# Substitutions in an antibody Fv modelled against HesB

The starting design was an antibody Fv modelled against HesB, an Fe-S cluster assembly protein from Eubacteriales. It sat over the target's aromatic C-terminal tail and a short helix. All structures and effects reported here came from computational prediction, not measurement.

Target sequence: MEDMNILITNEAKKELDKLLASSDKTCIRILTRCITMTSDAKVDLELDEPNDNDNLYDVDGYKVIINKVLDSQMNYITISFGGLLSRGSFCVDVDFNFYY

Starting design: VH: EVQLVQSGAEVKKPGESLKISCKGSGYTFTKYSIAWVRQMPGKGLEWMGMIYPKFDIIRYSPSFQGQVTISADKSITTAYLQWSSLKASDTAMYYCARVPDYEEGGFAYWGQGTLVTVSS VL: DIVMTQTPLSSPVTLGQPASISCRSSQSLLTVFGFNALSWLQQRPGQPPRLLIYKASNRASGVPDRFSGSGAGTDFTLKISRVEAEDVGVYYCMQNVGRTPTFGGGTKVEIK

This is the structural model for those sequences.
Amino acid sequence: MEDMNILITNEAKKELDKLLASSDKTCIRILTRCITMTSDAKVDLELDEPNDNDNLYDVDGYKVIINKVLDSQMNYITISFGGLLSRGSFCVDVDFNFYY
Amino acid sequence: EVQLVQSGAEVKKPGESLKISCKGSGYTFTKYSIAWVRQMPGKGLEWMGMIYPKFDIIRYSPSFQGQVTISADKSITTAYLQWSSLKASDTAMYYCARVPDYEEGGFAYWGQGTLVTVSS
Amino acid sequence: DIVMTQTPLSSPVTLGQPASISCRSSQSLLTVFGFNALSWLQQRPGQPPRLLIYKASNRASGVPDRFSGSGAGTDFTLKISRVEAEDVGVYYCMQNVGRTPTFGGGTKVEIK
């Protein structure tokens, strides 16, 4: 099967280093979050530890974990920080199988 | 309006090479992937693979990996499907389709098809 | 790969009567955003495929309201409420939740 392509920008790496340094967690989890009570969702990240339902990736020395079901629906992930729409926060852009 | 226009029908012999085309217009070509779909005579549709032209990211169905080459030329907004050595079993109709973005939700844009006939 | 199984293989229908086509998938087509990535395509004789239904139940632009899609997860249905002569052709379900999109085997609708 094709491997997941994960890109982390230099700006995001600097901010991830800060988060990892201040946490007892070792991995960066890619997940969906409910935005509102309307079932709307977005893809986001948090620090966590892997479980049996995850795939684990090493991306430029960063450990990235993704639930296997979510992973199976994505082709390409970009983790960035800052920019016009994401000033002061991380942005997780995902190329989904069903949306590109 | 969005259009996908494919090259004309081909009659070939086994062992010959072939490259067929799908020209996109009416949209930003590099923004969408182009897929190739085979339909053998009297049979159903089969996904062959696709290309995302912006970064030349190509994915093949496992059944077609190593059997065909998918490519694109961004400068003329054209995707290609290519065989190095045709077989009689390659006789089929070949469609291109634009892969939808997340707002579209479905495969709304198809080429008219290119009939490839491979016979002795 | 996700296997898509359509039934029936052939559906001869009296003009003006309903038709119903089933599509079952080997895995759930439910996306992480809560919609099913299931489309229905129509292929009239000698023509390319035409999108009828996307996200299981949404009609594509220009598709008559006699076409409707329903279902979720692994079990989906396309209904034609009153078959017209122009509805003759082969109907395919298609999933694009997995990394390799796949089609059902097709259902031929014809007037008897």

Residues are numbered sequentially along each chain, not by an antibody scheme. Light-chain Thr31, Phe33 and Phe35 gathered around target Phe98, while light-chain Val32 and Arg99 met the helix at Leu70 and Asp71, respectively. The heavy chain contacted target Asn75, Tyr99 and Tyr100.

## Round 1: heavy-chain D101T and light-chain F35T/G98Q

Heavy-chain Asp101 had grazed target Tyr99 and Tyr100. Light-chain Phe35 had rested on target Phe98 and Tyr99, and the light-chain Gly98 backbone had hydrogen-bonded to target Asn97. For this binder, the three substitutions were predicted to hinder binding. The variant could not be placed reliably, leaving the cause unresolved.

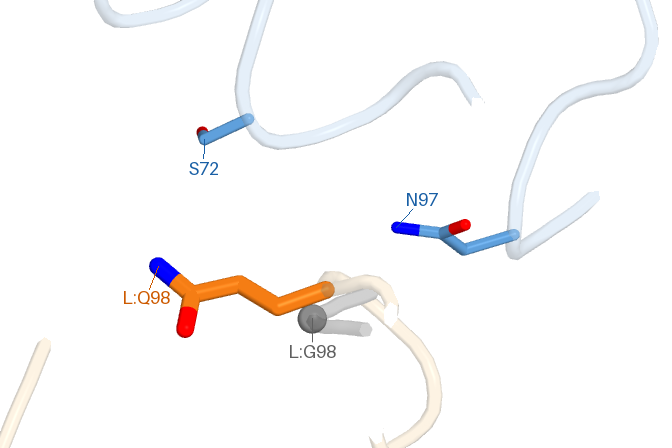
Light-chain G98Q is shown with the old residue gray, the new one orange, and target Ser72 and Asn97 blue. Here and below, any dashes link polar atoms that lie close in one sampled model; the description keeps to bonds found in a majority of the models.

## Round 2: light-chain V32N

Light-chain Val32, in CDR-L1, had lain against target Leu70, its backbone hydrogen-bonded to target Gln73. The V32N variant was dropped, with far worse predicted binding. No dependable structure emerged, but a polar amide probably suited the leucine surface poorly.

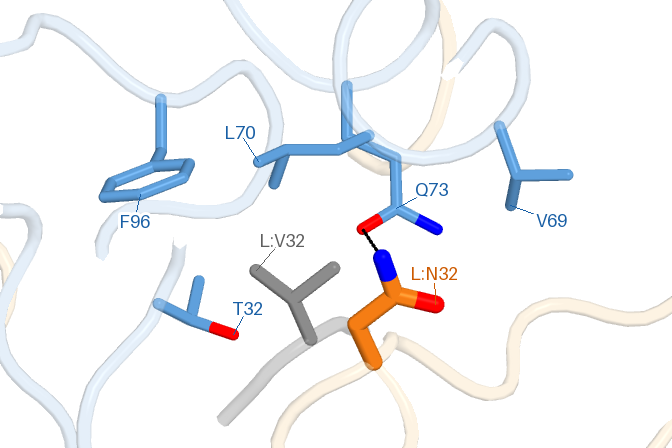
Light-chain V32N is shown with target Leu70 and Gln73.

## Round 3: light-chain V32I

Isoleucine added one carbon to the same valine beside target Leu70. Predicted affinity for V32I was compromised. The binding geometry was uncertain, but since isoleucine is also hydrophobic, size may have mattered here too.

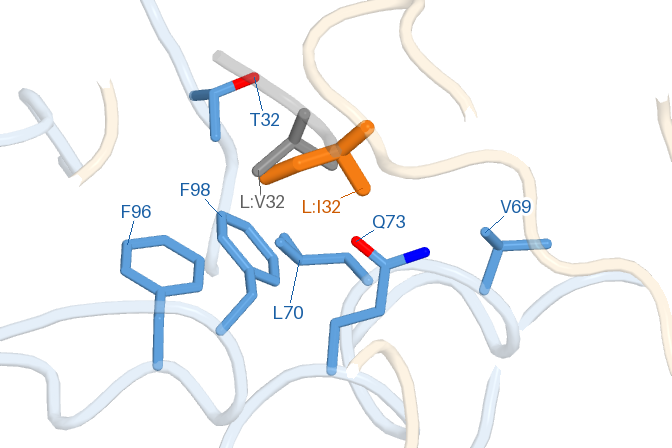
Light-chain V32I is shown with target Leu70, Gln73 and Phe96.

## Round 4: heavy-chain S33N

Heavy-chain Ser33, in CDR-H1, had only brushed target Tyr100. S33N was predicted to help binding and was carried forward. The longer amide hydrogen-bonded to target Asp95, a plausible source of the gain. Heavy-chain Tyr52 and Arg59 also gained hydrogen bonds to target Tyr76 and the Asp3 backbone, respectively, while some tail contacts were lost.

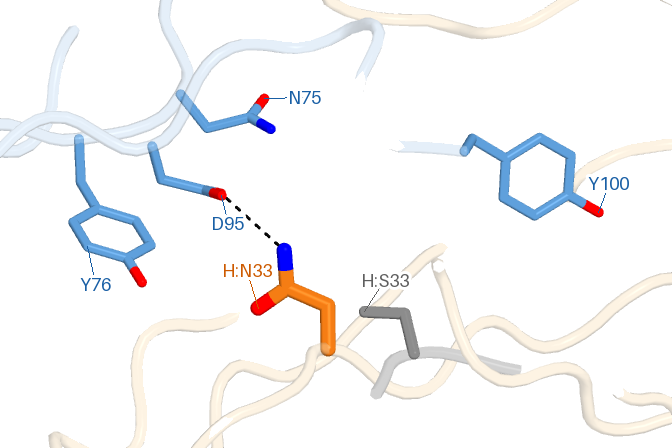
Heavy-chain S33N is shown with target Asp95 and Tyr100.

## Round 5: heavy-chain Y52S

Heavy-chain Tyr52, in CDR-H2, had both leaned on and hydrogen-bonded to target Tyr76. The Y52S variant was predicted to bind better and became the best design so far. Serine scarcely reached target Asp95, but heavy-chain Lys54 gained a salt bridge to target Asp93, and heavy-chain Phe55 settled against target Tyr76 and Asp93. Removing the ring may have let these neighbours approach.

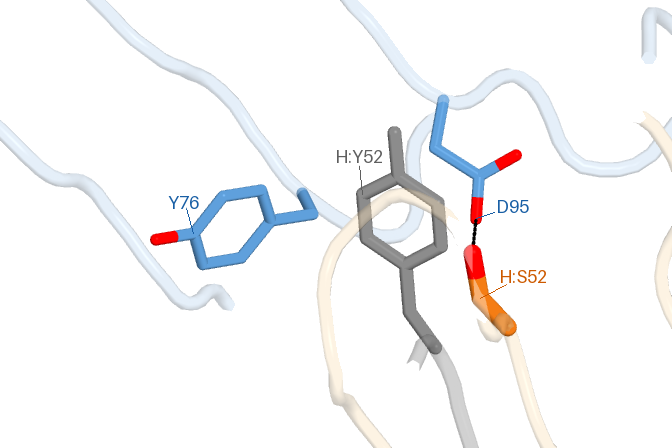
Heavy-chain Y52S is shown with target Tyr76 and Asp95.

## Round 6: heavy-chain Y32D/F55M/I57V

Heavy-chain Tyr32 had lacked a steady partner. Heavy-chain Phe55 had covered target Tyr76 and Asp93 through Asp95, and heavy-chain Ile57 had also met Tyr76. Predicted affinity for the combination was compromised. The new aspartate grazed target Tyr99, valine touched target Asn5 and Tyr76, and methionine met target Leu7 and Tyr76. Losing the ring's strand contacts was a possible cause, though not isolated.

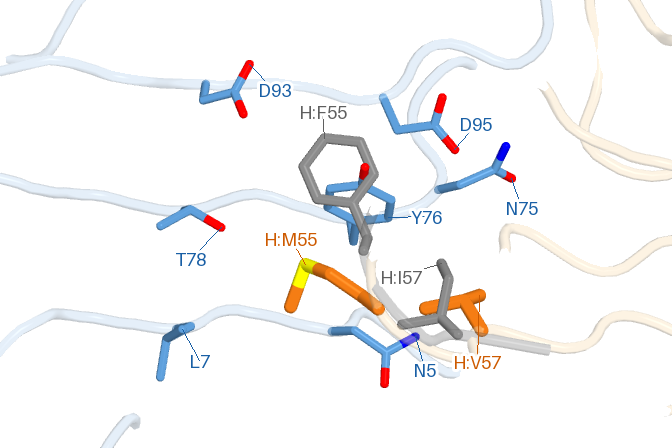
Heavy-chain F55M/I57V is shown with target Asn5, Leu7, Tyr76 and Asp93.

## Round 7: heavy-chain N33S

In the best design so far, heavy-chain Asn33 touched target Asp95 only lightly. Returning it to serine was predicted to hinder binding. Serine made no lasting contact, suggesting that asparagine's reach still mattered.

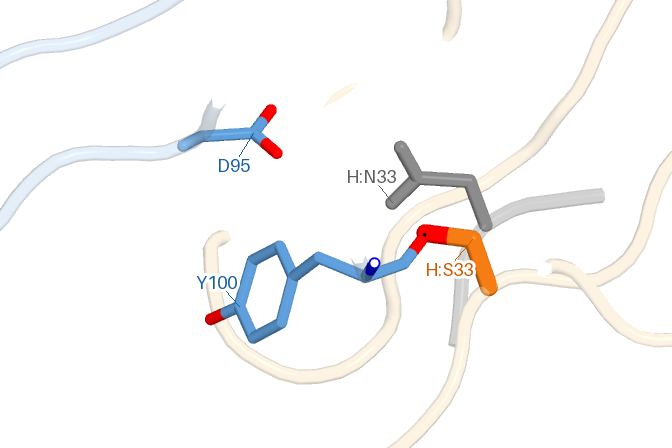
Heavy-chain N33S is shown with target Asp95 and Tyr100.

## Round 8: heavy-chain R59Y/D101Y and light-chain N96V

Heavy-chain Arg59 had hydrogen-bonded to target Asp3 and Asn75, whereas heavy-chain Asp101 had no stable contact. Light-chain Asn96 had bonded to the target Asn97 backbone and touched Phe98. The variant was dropped, with far worse predicted binding. It gave no trustworthy pose; removing two hydrogen-bonding side chains at once may have been responsible.

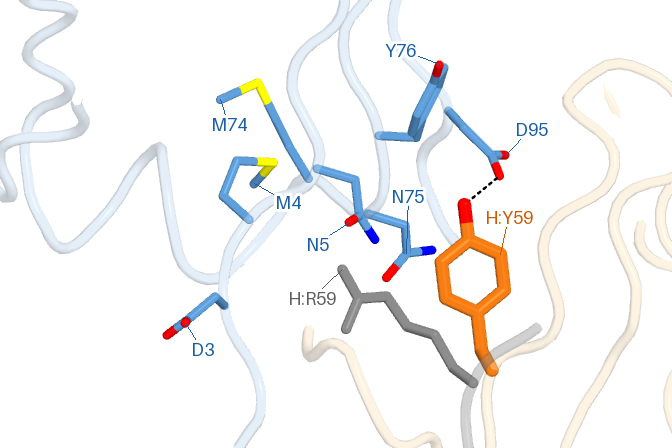
Heavy-chain R59Y is shown with target Asp3 and Asn75.

## Round 9: heavy-chain N33M

Methionine replaced the heavy-chain asparagine near target Asp95. Computed affinity for N33M was compromised. Methionine found no steady partner, and the heavy chain lost the Lys54 salt bridge and the Phe55 contacts with target Asp93 and Asp95. A nonpolar side chain probably fitted this acidic patch poorly.

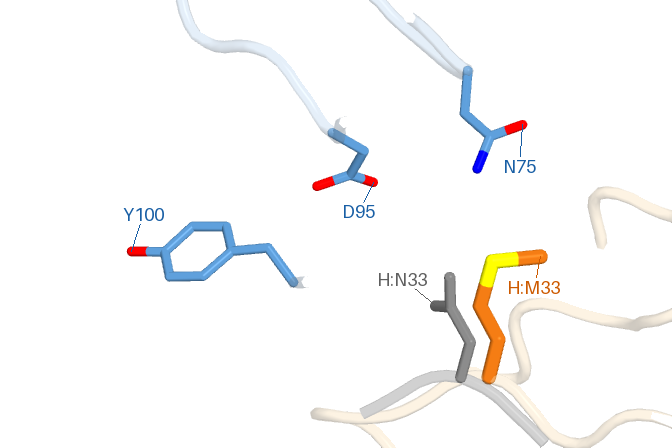
Heavy-chain N33M is shown with target Asn75 and Asp95.

## Round 10: heavy-chain D101T/Y102E/E103D

Of these CDR-H3 residues, only Tyr102 had held a contact, with target Tyr100. The combination was predicted to be binding-neutral and was not retained. Glutamate lay against target Tyr99 while its two neighbours skimmed the tail, suggesting a tolerant stretch of loop.

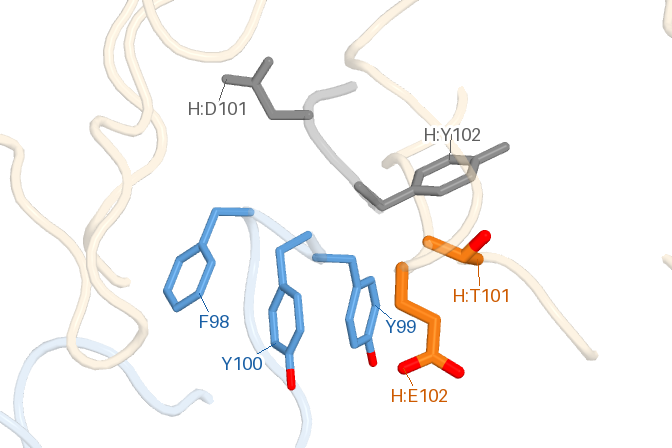
Heavy-chain D101T/Y102E is shown with target Phe98, Tyr99 and Tyr100.

## Round 11: light-chain F33Y

Light-chain Phe33 had nestled among target Ala41, Phe96 and Phe98. The F33Y variant was predicted to bind worse and was dropped. Tyrosine kept those partners and hydrogen-bonded to the target Ala41 backbone, while heavy-chain packing against target Asp93 and Tyr100 diminished. The new bond may not have repaid the cost of burying a hydroxyl.

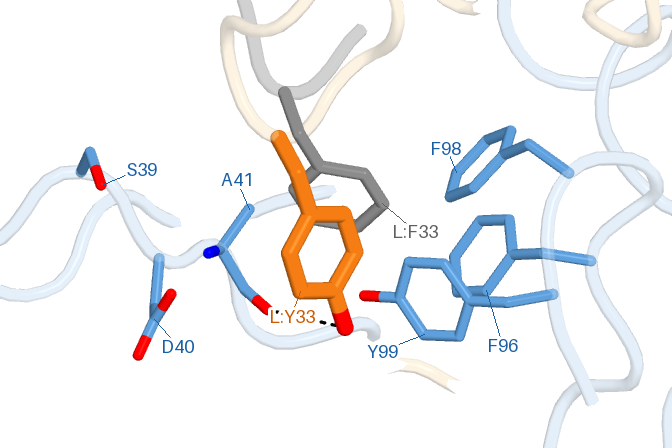
Light-chain F33Y is shown with target Ala41, Phe96 and Phe98.

## Round 12: light-chain T31W

Light-chain Thr31 had rested against target Phe98. Predicted affinity for T31W was compromised. Tryptophan reached target Phe96, Phe98 and Tyr100, but light-chain Phe33 lost its hold on Phe98, and the heavy-chain Lys54 salt bridge disappeared. The bulky indole apparently made its contacts at the expense of existing ones.

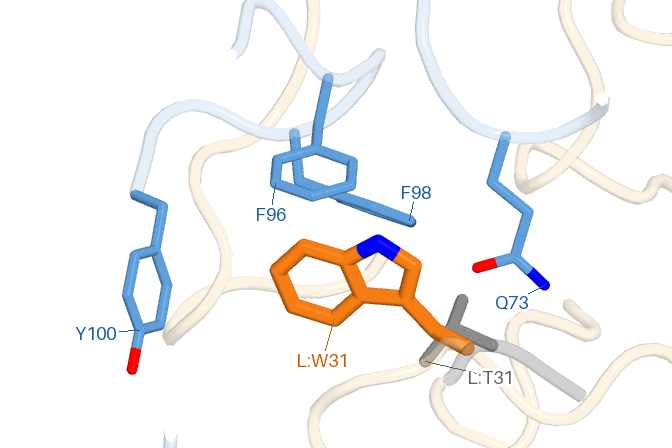
Light-chain T31W is shown with target Phe96, Phe98 and Tyr100.

## Round 13: heavy-chain I57V/P100G/Y102G

Heavy-chain Ile57 had contacted target Tyr76; in CDR-H3, Pro100 had grazed target Phe98 and Tyr102 had lain on target Tyr100. Together, the substitutions were predicted to help binding, and all were carried forward. Valine kept the Tyr76 contact, while the glycines touched little or nothing. Contacts did not explain the gain, although a smaller, more flexible loop might have accommodated the tail better.

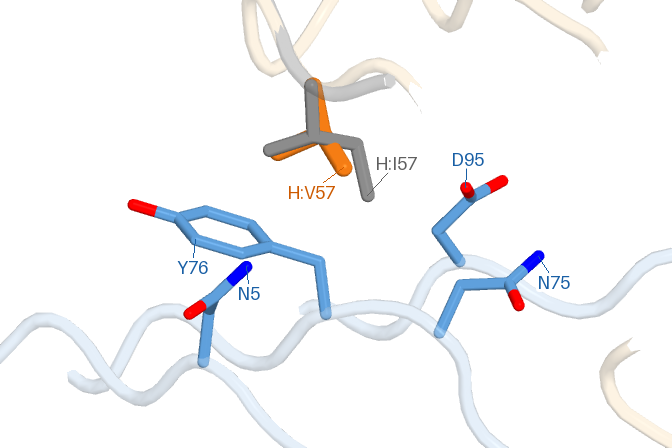
Heavy-chain I57V is shown with target Asn75 and Tyr76.

## Round 14: heavy-chain Y32F

Heavy-chain Tyr32 now lay against target Tyr99. The Y32F variant showed neither gain nor loss in predicted binding, so tyrosine stayed. Phenylalanine made no persistent contact, implying that this one contributed little.

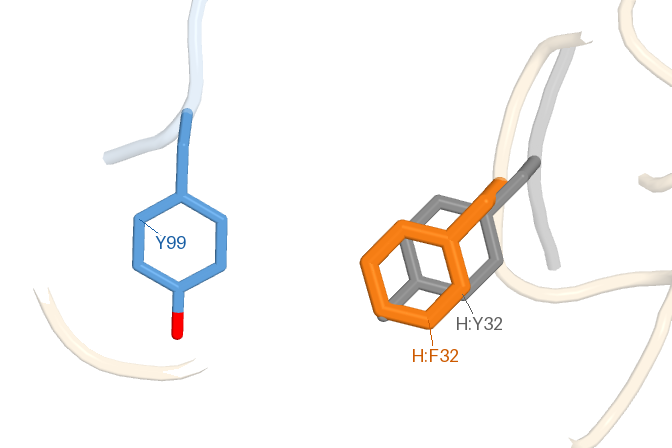
Heavy-chain Y32F is shown with target Tyr99.

## Round 15: heavy-chain F55Y and light-chain F35T/N96H

Heavy-chain Phe55 had covered target Tyr76 and Asp93 through Asp95. Light-chain Phe35 had touched target Phe98 and Tyr100, and light-chain Asn96 had engaged target Asn97 and Phe98. Modelled affinity for the combination was compromised. Tyrosine hydrogen-bonded to target Asp93 and histidine made a backbone bond with target Phe98, but threonine lost the tail. F35T appeared in round 1 too, making it a suspect, though it was not tested alone.

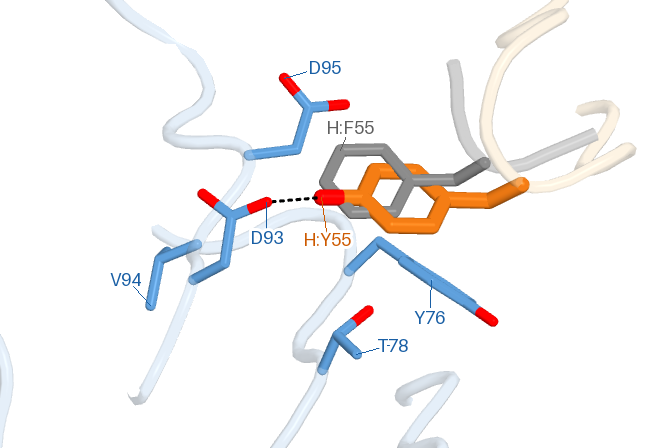
Heavy-chain F55Y is shown with target Tyr76, Asp93 and Asp95.

## Round 16: heavy-chain V57I

Heavy-chain Val57, against target Tyr76, was returned to isoleucine. V57I was predicted to be binding-neutral, and valine remained. Isoleucine touched target Asn75 as well as Tyr76. The gain in round 13 therefore probably came from one or both glycines.

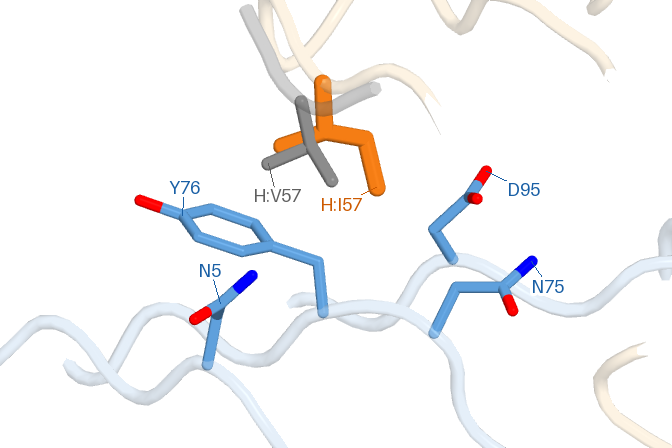
Heavy-chain V57I is shown with target Asn75 and Tyr76.

## Round 17: light-chain T31D

Aspartate replaced light-chain Thr31 beside target Phe98. The T31D variant was dropped, with far worse predicted binding. Aspartate still touched that ring, but light-chain Phe33 lost target Tyr100 and light-chain Phe35 lost target Phe98. A charge was probably costly to bury in this aromatic cluster.

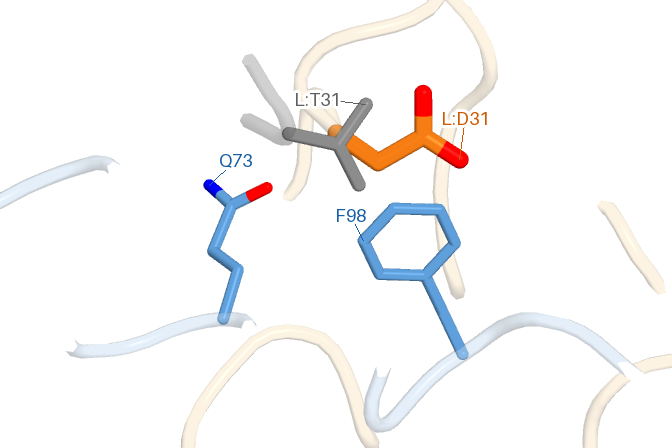
Light-chain T31D is shown with target Gln73 and Phe98.

## Heavy-chain S33N/Y52S/I57V/P100G/Y102G

The best design overall came from round 13 and carried these five substitutions with an unchanged light chain. Its interface was modelled confidently, and its predicted binding was far better than the starting design's.

Final design: VH: EVQLVQSGAEVKKPGESLKISCKGSGYTFTKYNIAWVRQMPGKGLEWMGMISPKFDVIRYSPSFQGQVTISADKSITTAYLQWSSLKASDTAMYYCARVGDGEEGGFAYWGQGTLVTVSS VL: DIVMTQTPLSSPVTLGQPASISCRSSQSLLTVFGFNALSWLQQRPGQPPRLLIYKASNRASGVPDRFSGSGAGTDFTLKISRVEAEDVGVYYCMQNVGRTPTFGGGTKVEIK

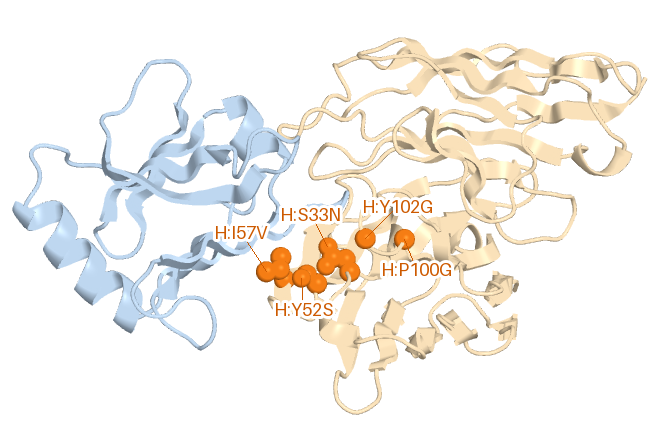
The final complex is shown with the target pale blue, the binder pale orange and the side chains that differ from the start as orange spheres.

## What HesB wants from a binder

At the target's tail and helix, the predictions favored a closely fitted light chain: small, uncharged Thr31, valine rather than asparagine or isoleucine at 32, and phenylalanine rather than tyrosine at 33. Light-chain Phe35 and Asn96 seemed worth keeping, though they were changed only in combinations. Light-chain Arg99 paired with target Asp71 but was never varied.

Near target Tyr76, Asp93 and Asp95, the predictions favored heavy-chain Asn33 and a small Ser52, which apparently let heavy-chain Lys54 and Phe55 engage. Support for aromatic Phe55 and hydrogen-bonding Arg59 in that chain came from contacts and combined substitutions. Heavy-chain position 57 accepted valine or isoleucine, position 32 accepted tyrosine or phenylalanine, and glycines at 100 and 102 were favored as a pair.

The single substitutions most strongly disfavored put a negative charge beside target Phe98 or an amide beside target Leu70. Added bulk in CDR-L1 also lowered predicted affinity, even when it created new contacts.